# Editing a minibinder against penicillin V acylase

The target is penicillin V acylase from Lactobacillaceae.

Target sequence: MCTAVTFKSANQHVYFARTMDLPTTTAWRPVYFPAGFMWQPSTTAVGQKLPFSIIGGGRWTPGNHYLLGDGMNTAGLSCAELYFPIEAHYAAEELVDKTNLTPQDFIYWALQFQTVAEVANALPTINIVAKRWYSESNWRPFHWILADKTGITAILEPQNETLTLQPISIPVLTNTPNYLAHLKRLADLVKATQLNTATLASYTGALPSGNLPTSRFQRAAVHLAQLSTSASPKDQLLALLDDVAIPRTAQRLQRHNLDYTHYEIVMDLTTQTLTFKSMRTLEQHQLKLSDLVKNNSAHVVAYPFT

Starting binder: RPKILKQLINMVKKNWDKLSDDELEDVLNMIIRYFFASDEEFDEFKKEFKKFKKKYKKFFDDDDDDFD

Structure prediction before any mutation:
């Protein structure tokens, strides 16, 4: 279960930020992919070279593959996967005239583009199929959020086999239920007939507590609309993510593989600067994608910030 | 295997308005654990799912037991 937001600051920087919440103990870390890296879909589709370098939150998987949960490329496009367990619906079979992708393959495919509009225009060429990514235990029920440095945010929520990239004005995504249901519940909370930044910014009533997707969506949406124009966007977005983070408790670590937040990430899509916060150590690390490109000509790099 | 996921989804869809926040969090976590259980872990997951069904018996149909 996860929370993602986008934010345009007063100085016109566009930010993407997310929590990564999983029930596993896998060590998540920043992973850099150079332009020219050959990524391989786990389907029958042919692999492709990445046209842009990518930095994002990743983990090592069996078979020597890094799995990305989110990423930002050198064109200022971001993509992230979030769980959508009840409503996610993909094709059962591969289609011969499409590029067939497992849910995990989508982020690599999407980050070959520069803008949300380019992804939307290319979307008819792909099929997302309910198949395992390599040796993973099962297929994964995702929906996705994309943002670019022009300030457009869009979501992909496959609730049937149709793929539609939907621009959104309240730039928050969590988990099930679907986005329209979350908007309706948010409108009911704030008692608004029109839901926009101004109505959310004026809300002073109670906010729901806890870890449910609706509770996190409502807190994130209201807090996002109430960010100060005079304070650091990065610091305020980290505080917003801390509020919706799922605690690393002894119970969650020891039994039943319960969800907890592994990391928080804030991406400045305008400067291509990433802040990674490990929730194990609470340490923050900053990476500038242009410096990574200058210093790493041919290799995937996994950073030790777990 | 696929019948367990169907039972969990049906339980949520039929009882969405009746589930407390704690109960809804429990079922969402159980659905996520279904997707993360390896082939080797799945027998242990089935034991936990049986405990879950017993704890939440009022939200499951008696007919669900016929599909195990």
């Amino acid at each position: 279960m996860c929370t993602a937001v986008t934010f345009k600051s007063a100085n016109q920087h566009v930010y993407f930020a997310r929590t990564m919440d999983l029930p596993t103990t896998t060590a998540w870390r920043p992973v850099y992919f150079p332009a020219g890296f050959m990524w391989q879909p786990s389907t029958t589709a042919v692999g492709q070279k990445l046209p842009f370098s990518i930095i994002g939150g990743g983990r090592w998987t069996p078979g020597n593959h890094y799995l990305l949960g989110d990423g930002m490329n050198t064109a200022g496009l971001s993509c992230a996967e979030l769980y959508f367990p009840i409503e996610a619906h993909y094709a059962a079979e591969e289609l011969v005239d499409k590029t067939n992708l497992t849910p995990q393959d989508f982020i690599y495919w999407a980050l070959q583009f520069q803008t949300v509009a380019e992804v939307a225009n290319a979307l008819p060429t792909i099929n997302i199929v309910a198949k395992r990514w390599y040796s993973e235990s099962n297929w994964r029920p995702f929906h996705w959020i994309l943002a670019d440095k022009t300030g457009i945010t869009a979501i992909l929520e496959p609730q049937n086999e149709t793929l539609t990239l939907q621009p959104i004005s309240i730039p928050v995504l969590t988990n099930t239920p679907n986005y329209l249901a979350h908007l309706k519940r948010l409108a009911d909370l704030v008692k608004a007939t029109q839901l926009n930044t101004a109505t959310l910014a004026s809300y002073t009533g109670a906010l729901p507590s806890g870890n449910l997707p609706t509770s996190r969506f409502q807190r994130a949406a209201v807090h996002l609309a109430q960010l100060s124009t005079s304070a650091s966007p990065k610091d305020q977005l980290l505080a917003l993510l801390d509020d919706v983070a799922i605690p690393r408790t002894a119970q969650r670590l020891q039994r039943h593989n319960l969800d907890y937040t592994h990391y928080e990430i804030v991406m400045d899509l305008t400067t291509q600067t990433l802040t990674f916060k490990s929730m194990r150590t609470l340490e923050q690390h900053q990476l500038k994608l242009s410096d990574l490109v200058k210093n790493n000509s041919a290799h995937v790099v996994a950073y030790p910030f777990t | 295997r696929p019948k367990i996921l169907k039972q969990l989804i049906n339980m949520v869809k039929k009882n969405w308005d009746k589930l407390s926040d704690d109960e809804l969090e429990d079922v969402l976590n159980m659905i996520i654990r279904y997707f993360f259980a390896s082939d080797e872990e799945f027998d242990e997951f089935k034991k936990e799912f049986k405990k879950f069904k017993k704890k939440y018996k009022k939200f499951f149909d008696d007919d669900d037991d016929d599909f195990d």

All structures and binding outcomes here come from a predictive model, and none has been measured.

## Step 1: F36Y

Phe36, in the binder's second helix, rests against target Leu22, Thr24, Tyr83 and Arg140. What does adding a hydroxyl do?

The edit is predicted to be neutral, so the starting design remains the reference, the best design so far. Tyr36 keeps all four neighbours and hydrogen bonds to target Tyr83, but that bond apparently adds little.

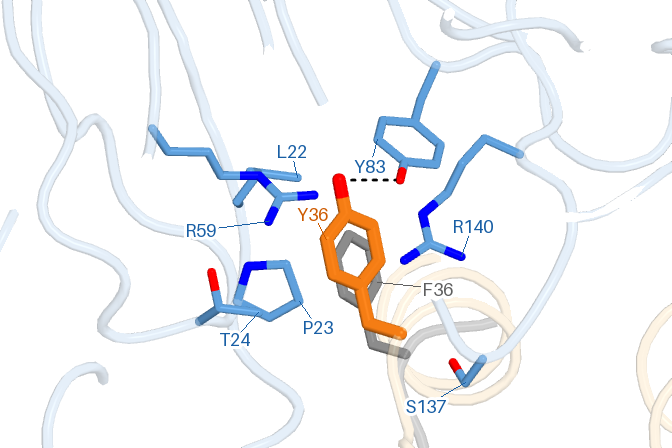
F36Y (old side chain gray, new orange) among target Leu22, Thr24, Tyr83 and Arg140 (blue). In every panel, a dashed line is a polar contact in that particular model; the text counts only contacts that most of the models share.

## Step 2: R1T

The binder's Arg1 lies in a loop near target Arg132, another positive charge. Does removing this pairing matter?

The modelled interface is essentially unchanged, and the edit is dropped. Thr1 has no lasting target contact. A chain end can probably move away from repulsion, leaving little to relieve.

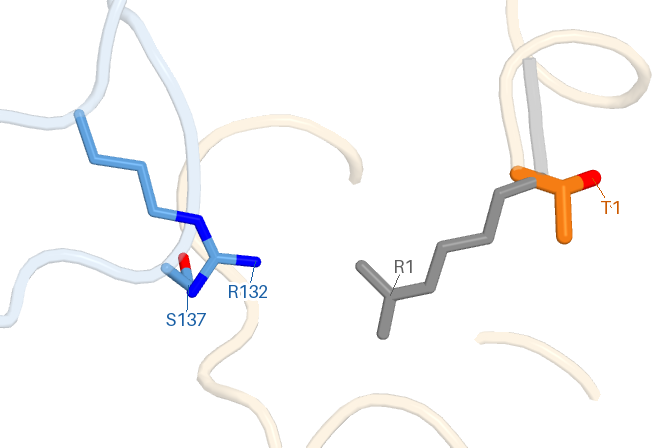
R1T near target Arg132 and Ser137.

## Step 3: L28P

Leu28, in the binder's second helix, lies against target Pro213. How does proline fare here?

It underperforms in silico by a wide margin and is discarded. No reliable bound arrangement emerges. Proline lacks the backbone NH that a helix needs, so it probably distorts the binder's main contact helix.

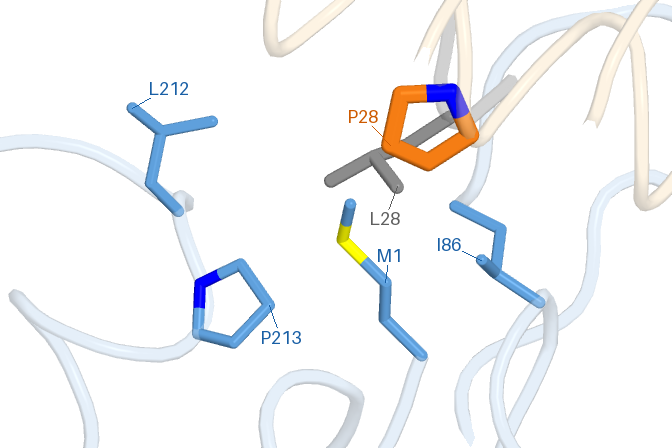
L28P with target Met1, Ile86, Leu212 and Pro213.

## Step 4: F36E

Binder Phe36 touches target Leu22, Thr24, Tyr83 and Arg140. What happens when an acid replaces the ring?

The modelled interface improves, and this design becomes the reference. Glu36 still packs against the first three, hydrogen bonds to Tyr83 and forms a salt bridge with Arg140. Tyrosine also offered the hydrogen bond, so the likely advantage is pairing charges while preserving packing.

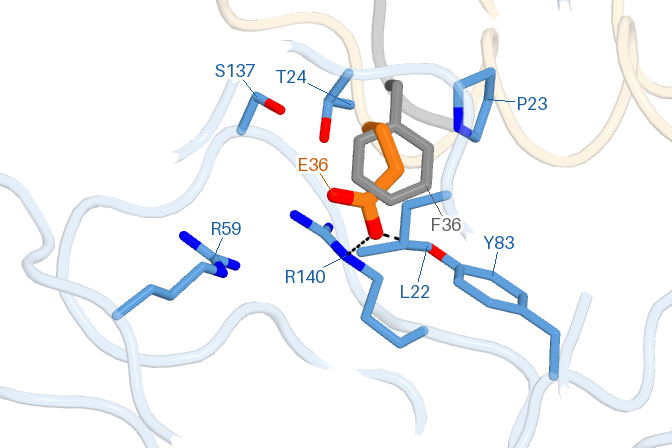
F36E beside target Leu22, Thr24, Tyr83 and Arg140.

## Step 5: E44N

Glu44, in the binder's third helix, only grazes target His256. Does an uncharged amide change anything?

The predicted effect is neutral, and Glu44 stays. Asn44 makes no persistent target contact, suggesting that the original touch contributes little.

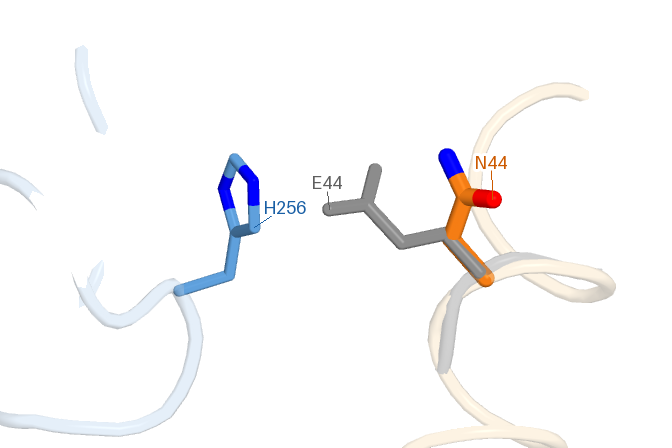
E44N near target His256.

## Step 6: E48H

Glu48, further along that binder helix, brushes target Arg255 and His256. What does histidine do here?

It performs on a par with the reference in silico and is not kept. His48 packs against and hydrogen bonds to target Asn257, while binder Phe35 loses target Tyr83 and binder Glu36 loses target Leu22. These changes may cancel.

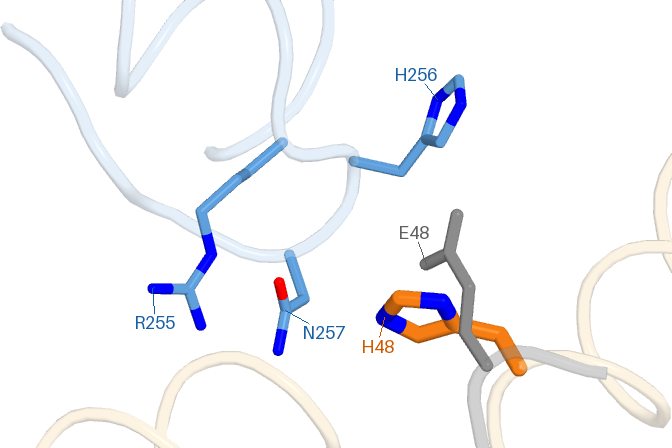
E48H with target Arg255, His256 and Asn257.

## Step 7: I9R and I32Y

Ile9, in the binder's first helix, scarcely meets target Ile86, while binder Ile32 sits against target Met1, Pro23 and Tyr83. How do two larger side chains fare?

Together they are predicted to be neutral, and neither is retained. Arg9 hydrogen bonds to the backbone of target Pro85, Ile86 and Ala88. Tyr32 keeps Pro23 and Tyr83 but loses Met1, so gains may offset losses.

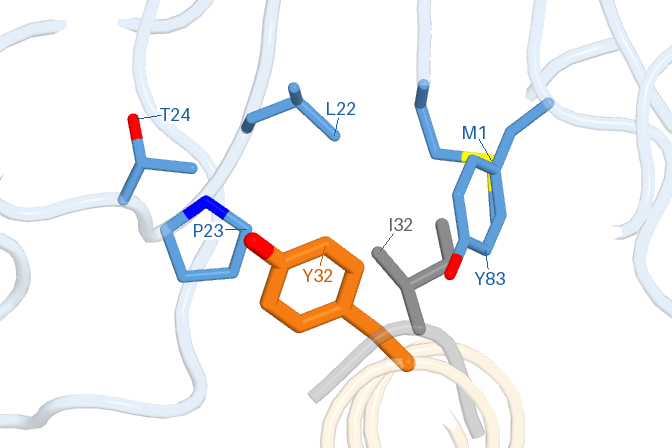
I32Y among target Met1, Pro23 and Tyr83.

## Step 8: V12N and E48P

Val12, in the binder's first helix, packs against target Ile86, and binder Glu48 skims target Arg255 and His256. What follows from introducing asparagine and proline?

The modelled interface deteriorates sharply, so the reference stands. Asn12 still meets Ile86, and Pro48 grazes His256. Proline may disrupt the third helix, or a polar amide may suit Ile86 poorly; the pair cannot separate these explanations.

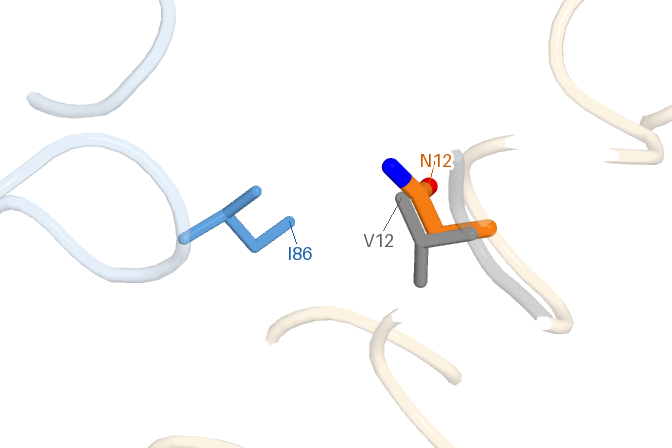
V12N against target Ile86.

## Step 9: I32Y and R33H

Binder Ile32 contacts target Met1, Pro23 and Tyr83. Its neighbour Arg33 touches target Pro23 and Asn257 and hydrogen bonds to the His256 backbone. What do two rings do here?

The prediction hardly moves, and both edits are set aside. Tyr32 adds target Pro85 and Asp259, while His33 retains only Asn257. Broader packing may compensate for the lost bond.

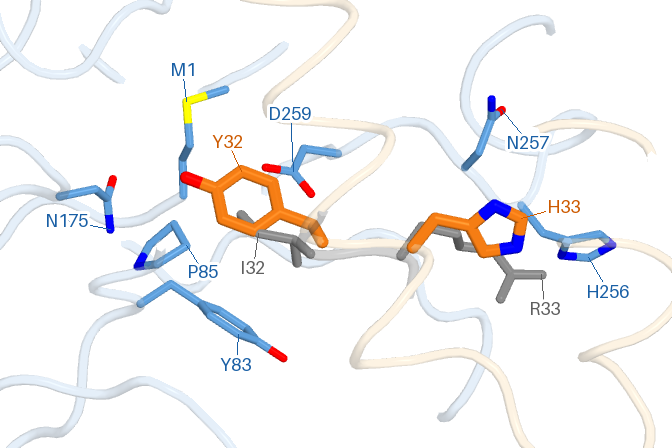
I32Y and R33H with target Met1, Tyr83, Pro85, His256, Asn257 and Asp259.

## Step 10: F35M

Phe35, late in the binder's second helix, lies against target Tyr83, Asn138, Trp139 and Pro141, with a backbone hydrogen bond to Arg140. How does flexible methionine compare?

The edit is predicted to be deleterious, and Phe35 stays. Met35 keeps Tyr83, Pro141 and the Arg140 bond, and gains a backbone bond to Asn138, but no longer packs on Asn138 or Trp139. These contacts alone do not establish the cause.

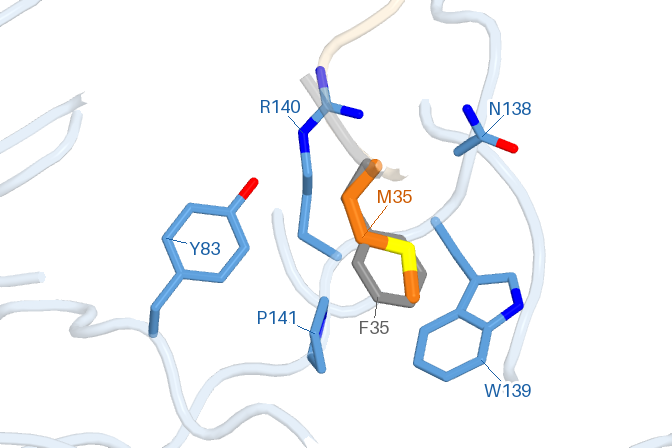
F35M with target Tyr83, Asn138, Trp139, Arg140 and Pro141.

## Step 11: E36D

Binder Glu36 touches target Leu22 and Thr24, hydrogen bonds to Tyr83 and pairs with Arg140. What if the acid is one carbon shorter?

The variant underperforms in silico and is rejected. Asp36 keeps the salt bridge but loses the packing and the hydrogen bond. Phenylalanine, tyrosine and glutamate all reach those other neighbours, suggesting that length matters alongside charge.

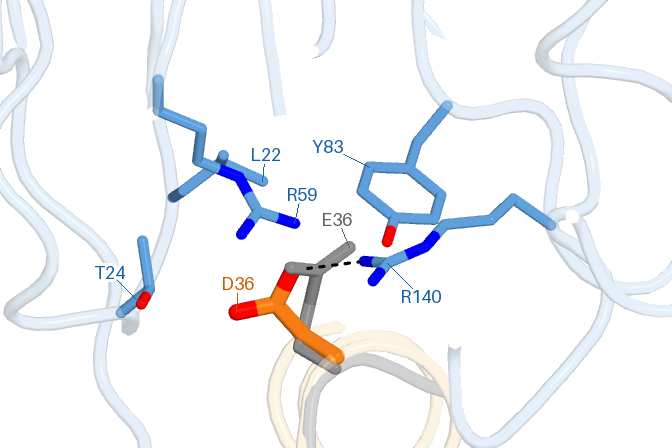
E36D with target Leu22, Thr24, Tyr83 and Arg140.

## Step 12: E44D

Binder Glu44 makes only a glancing contact with target His256. What does the same shortening do here?

The modelled interface holds level, and the reference is unchanged. Like asparagine, Asp44 has no stable target contact, so this position appears peripheral.

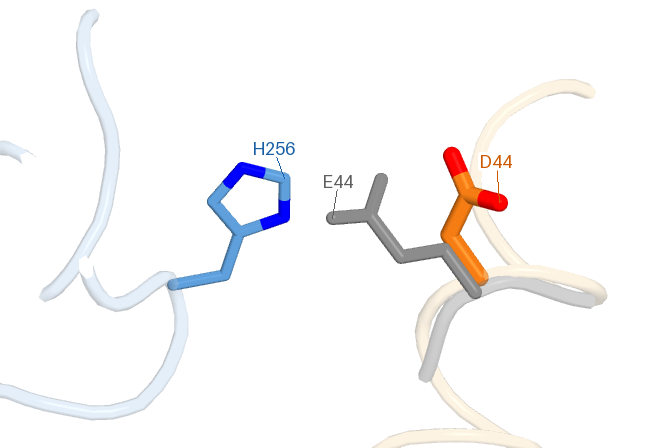
E44D near target His256.

## Step 13: V12G and F35A

Binder Val12 leans on target Ile86, and binder Phe35 on target Tyr83, Asn138, Trp139 and Pro141. What happens when both shrink?

The pair is predicted to be neutral and is not adopted. Gly12 hardly reaches Ile86, and Ala35 keeps only Tyr83. Binder Leu5 now meets target Trp139 and binder Trp16 meets Ile86, possibly compensating. Lost packing at position 35 therefore cannot by itself explain methionine's result.

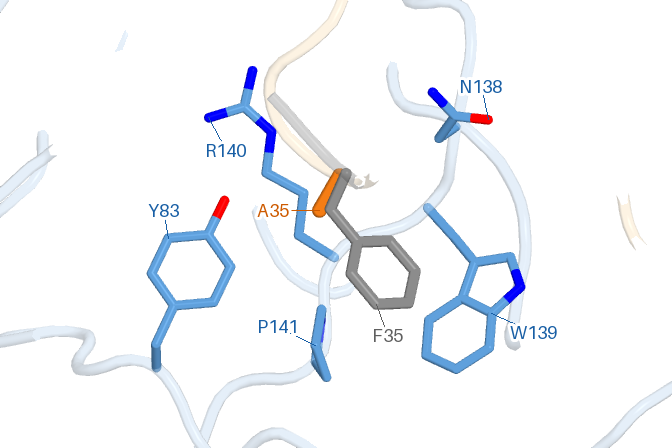
F35A with target Tyr83, Asn138, Trp139 and Pro141.

## Step 14: R33K

Binder Arg33 lies along target Pro23 and Asn257 and hydrogen bonds to the His256 backbone. How does another long, basic residue compare?

Lysine matches arginine in silico, so Arg33 remains. Lys33 preserves those contacts and adds a hydrogen bond to the Pro23 backbone. Either side chain seems able to serve these backbone oxygens.

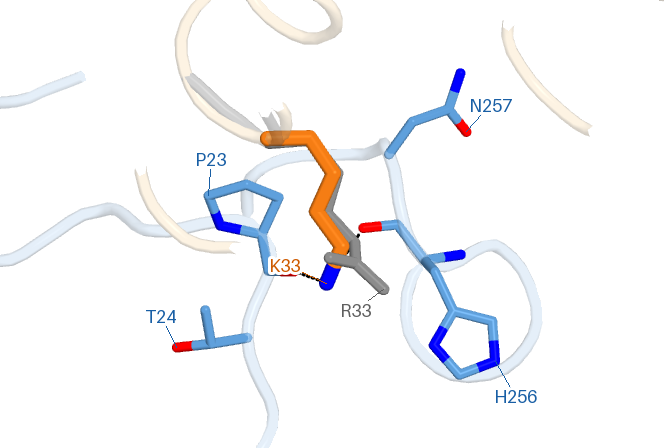
R33K with target Pro23, His256 and Asn257.

## Step 15: W16R and E48K

Trp16, in the binder's first helix, rests on target Pro177, while binder Glu48 lightly touches target Arg255 and His256. What do two positive charges do?

This design outperforms the reference in silico and replaces it. Arg16 forms a salt bridge with target Glu87 and hydrogen bonds to Thr176, despite the like charge of nearby Arg185. Lys48 stays marginal. Elsewhere, binder Leu28 gains target Thr176, and binder Asn29 bonds to the target's Asp259 backbone. Arg16's new partners are a plausible cause, but neither edit is tested alone.

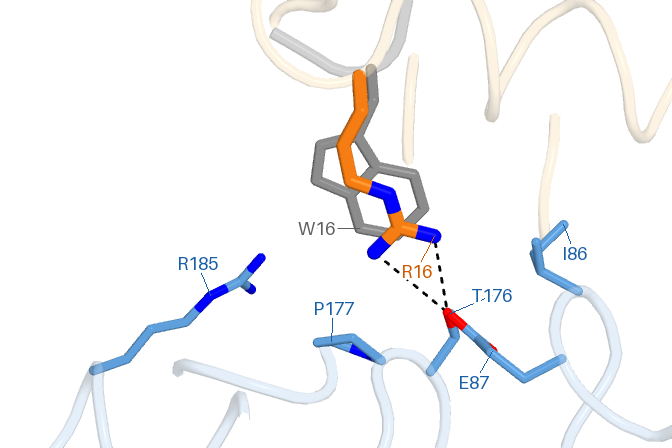
W16R with target Glu87, Thr176, Pro177 and Arg185.

## Step 16: I32V and R33L

Binder Ile32 meets target Met1, Pro23 and Tyr83. Binder Arg33 meets target Pro23, His256 and Asn257, bonding to the His256 backbone. How do shorter, nonpolar replacements fare?

No clear change is predicted, and neither is carried forward. Val32 loses Met1 and Leu33 loses His256, but the other packing persists. The backbone hydrogen bond appears dispensable in this combination.

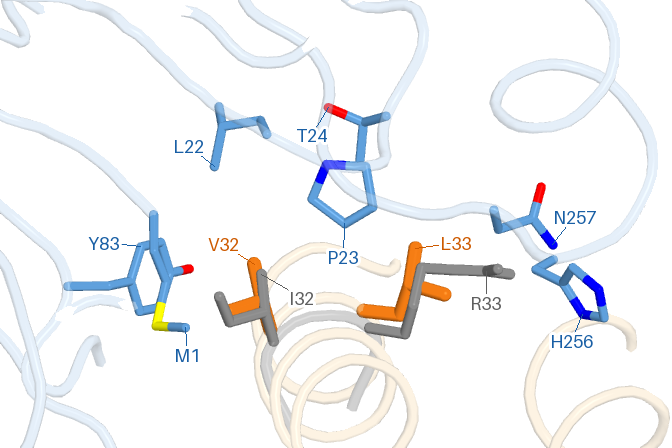
I32V and R33L with target Met1, Pro23, Tyr83, His256 and Asn257.

## Step 17: K13R

Lys13, in the binder's first helix, lies against target Ile86. Does arginine make a difference?

The edit is predicted to be neutral, so Lys13 stays. Arg13 keeps the packing and hydrogen bonds to the Ile86 backbone, while binder Ile31 loses target Pro85. The exchange may simply balance out.

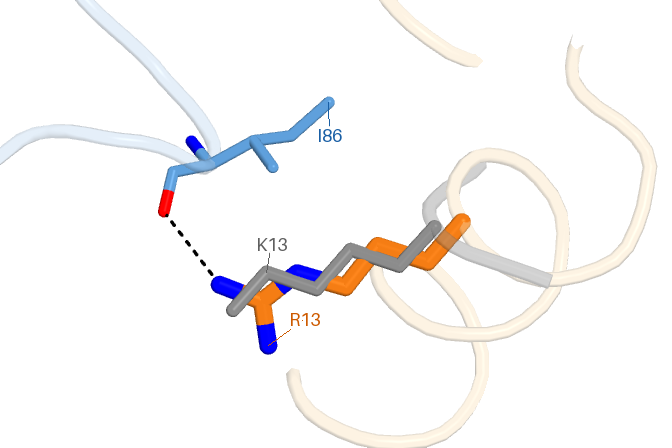
K13R against target Ile86.

## What this target wants from a binder

The best design is that of step 15, carrying F36E, W16R and E48K. It far outperforms the start in silico, and its interface is modelled with confidence.

Final binder: RPKILKQLINMVKKNRDKLSDDELEDVLNMIIRYFEASDEEFDEFKKKFKKFKKKYKKFFDDDDDDFD

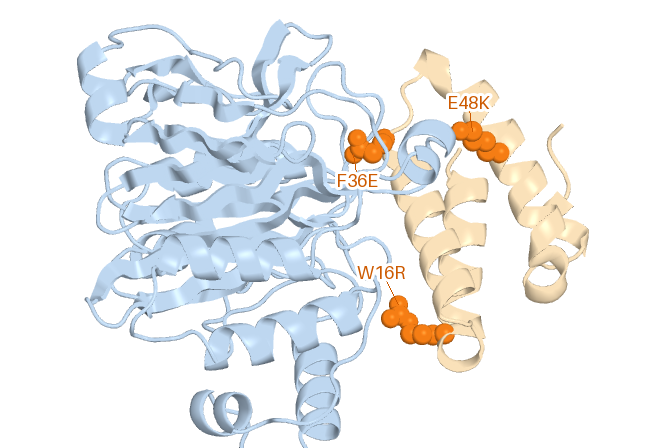
The final complex, with the target pale blue, the binder pale orange and side chains that differ from the start as orange spheres.

The predictions favor an intact second helix carrying most of the interface. Its nonpolar Leu24, Leu28, Ile31 and Ile32 cover target Leu212, Pro213, Pro85, Pro23 and Tyr83, while the first helix's Ile9, Val12 and Lys13 surround target Ile86. At binder position 35, phenylalanine is preferred to methionine, although alanine is tolerated alongside V12G.

The clearest preference is for glutamate at binder position 36, long enough to reach target Tyr83 while pairing with Arg140. Arginine at 16, facing target Glu87, is favored together with lysine at 48. Binder Glu25 and Asp39 also pair with target Arg252 and Arg132, though neither is varied.

Binder positions 1, 13, 32, 33 and 44 accept the replacements tried, and an extra hydrogen bond alone seldom brings a predicted gain. The predictions argue against aspartate at 36, methionine at 35 and, most strongly, proline at 28 and the combination of Asn12 with Pro48.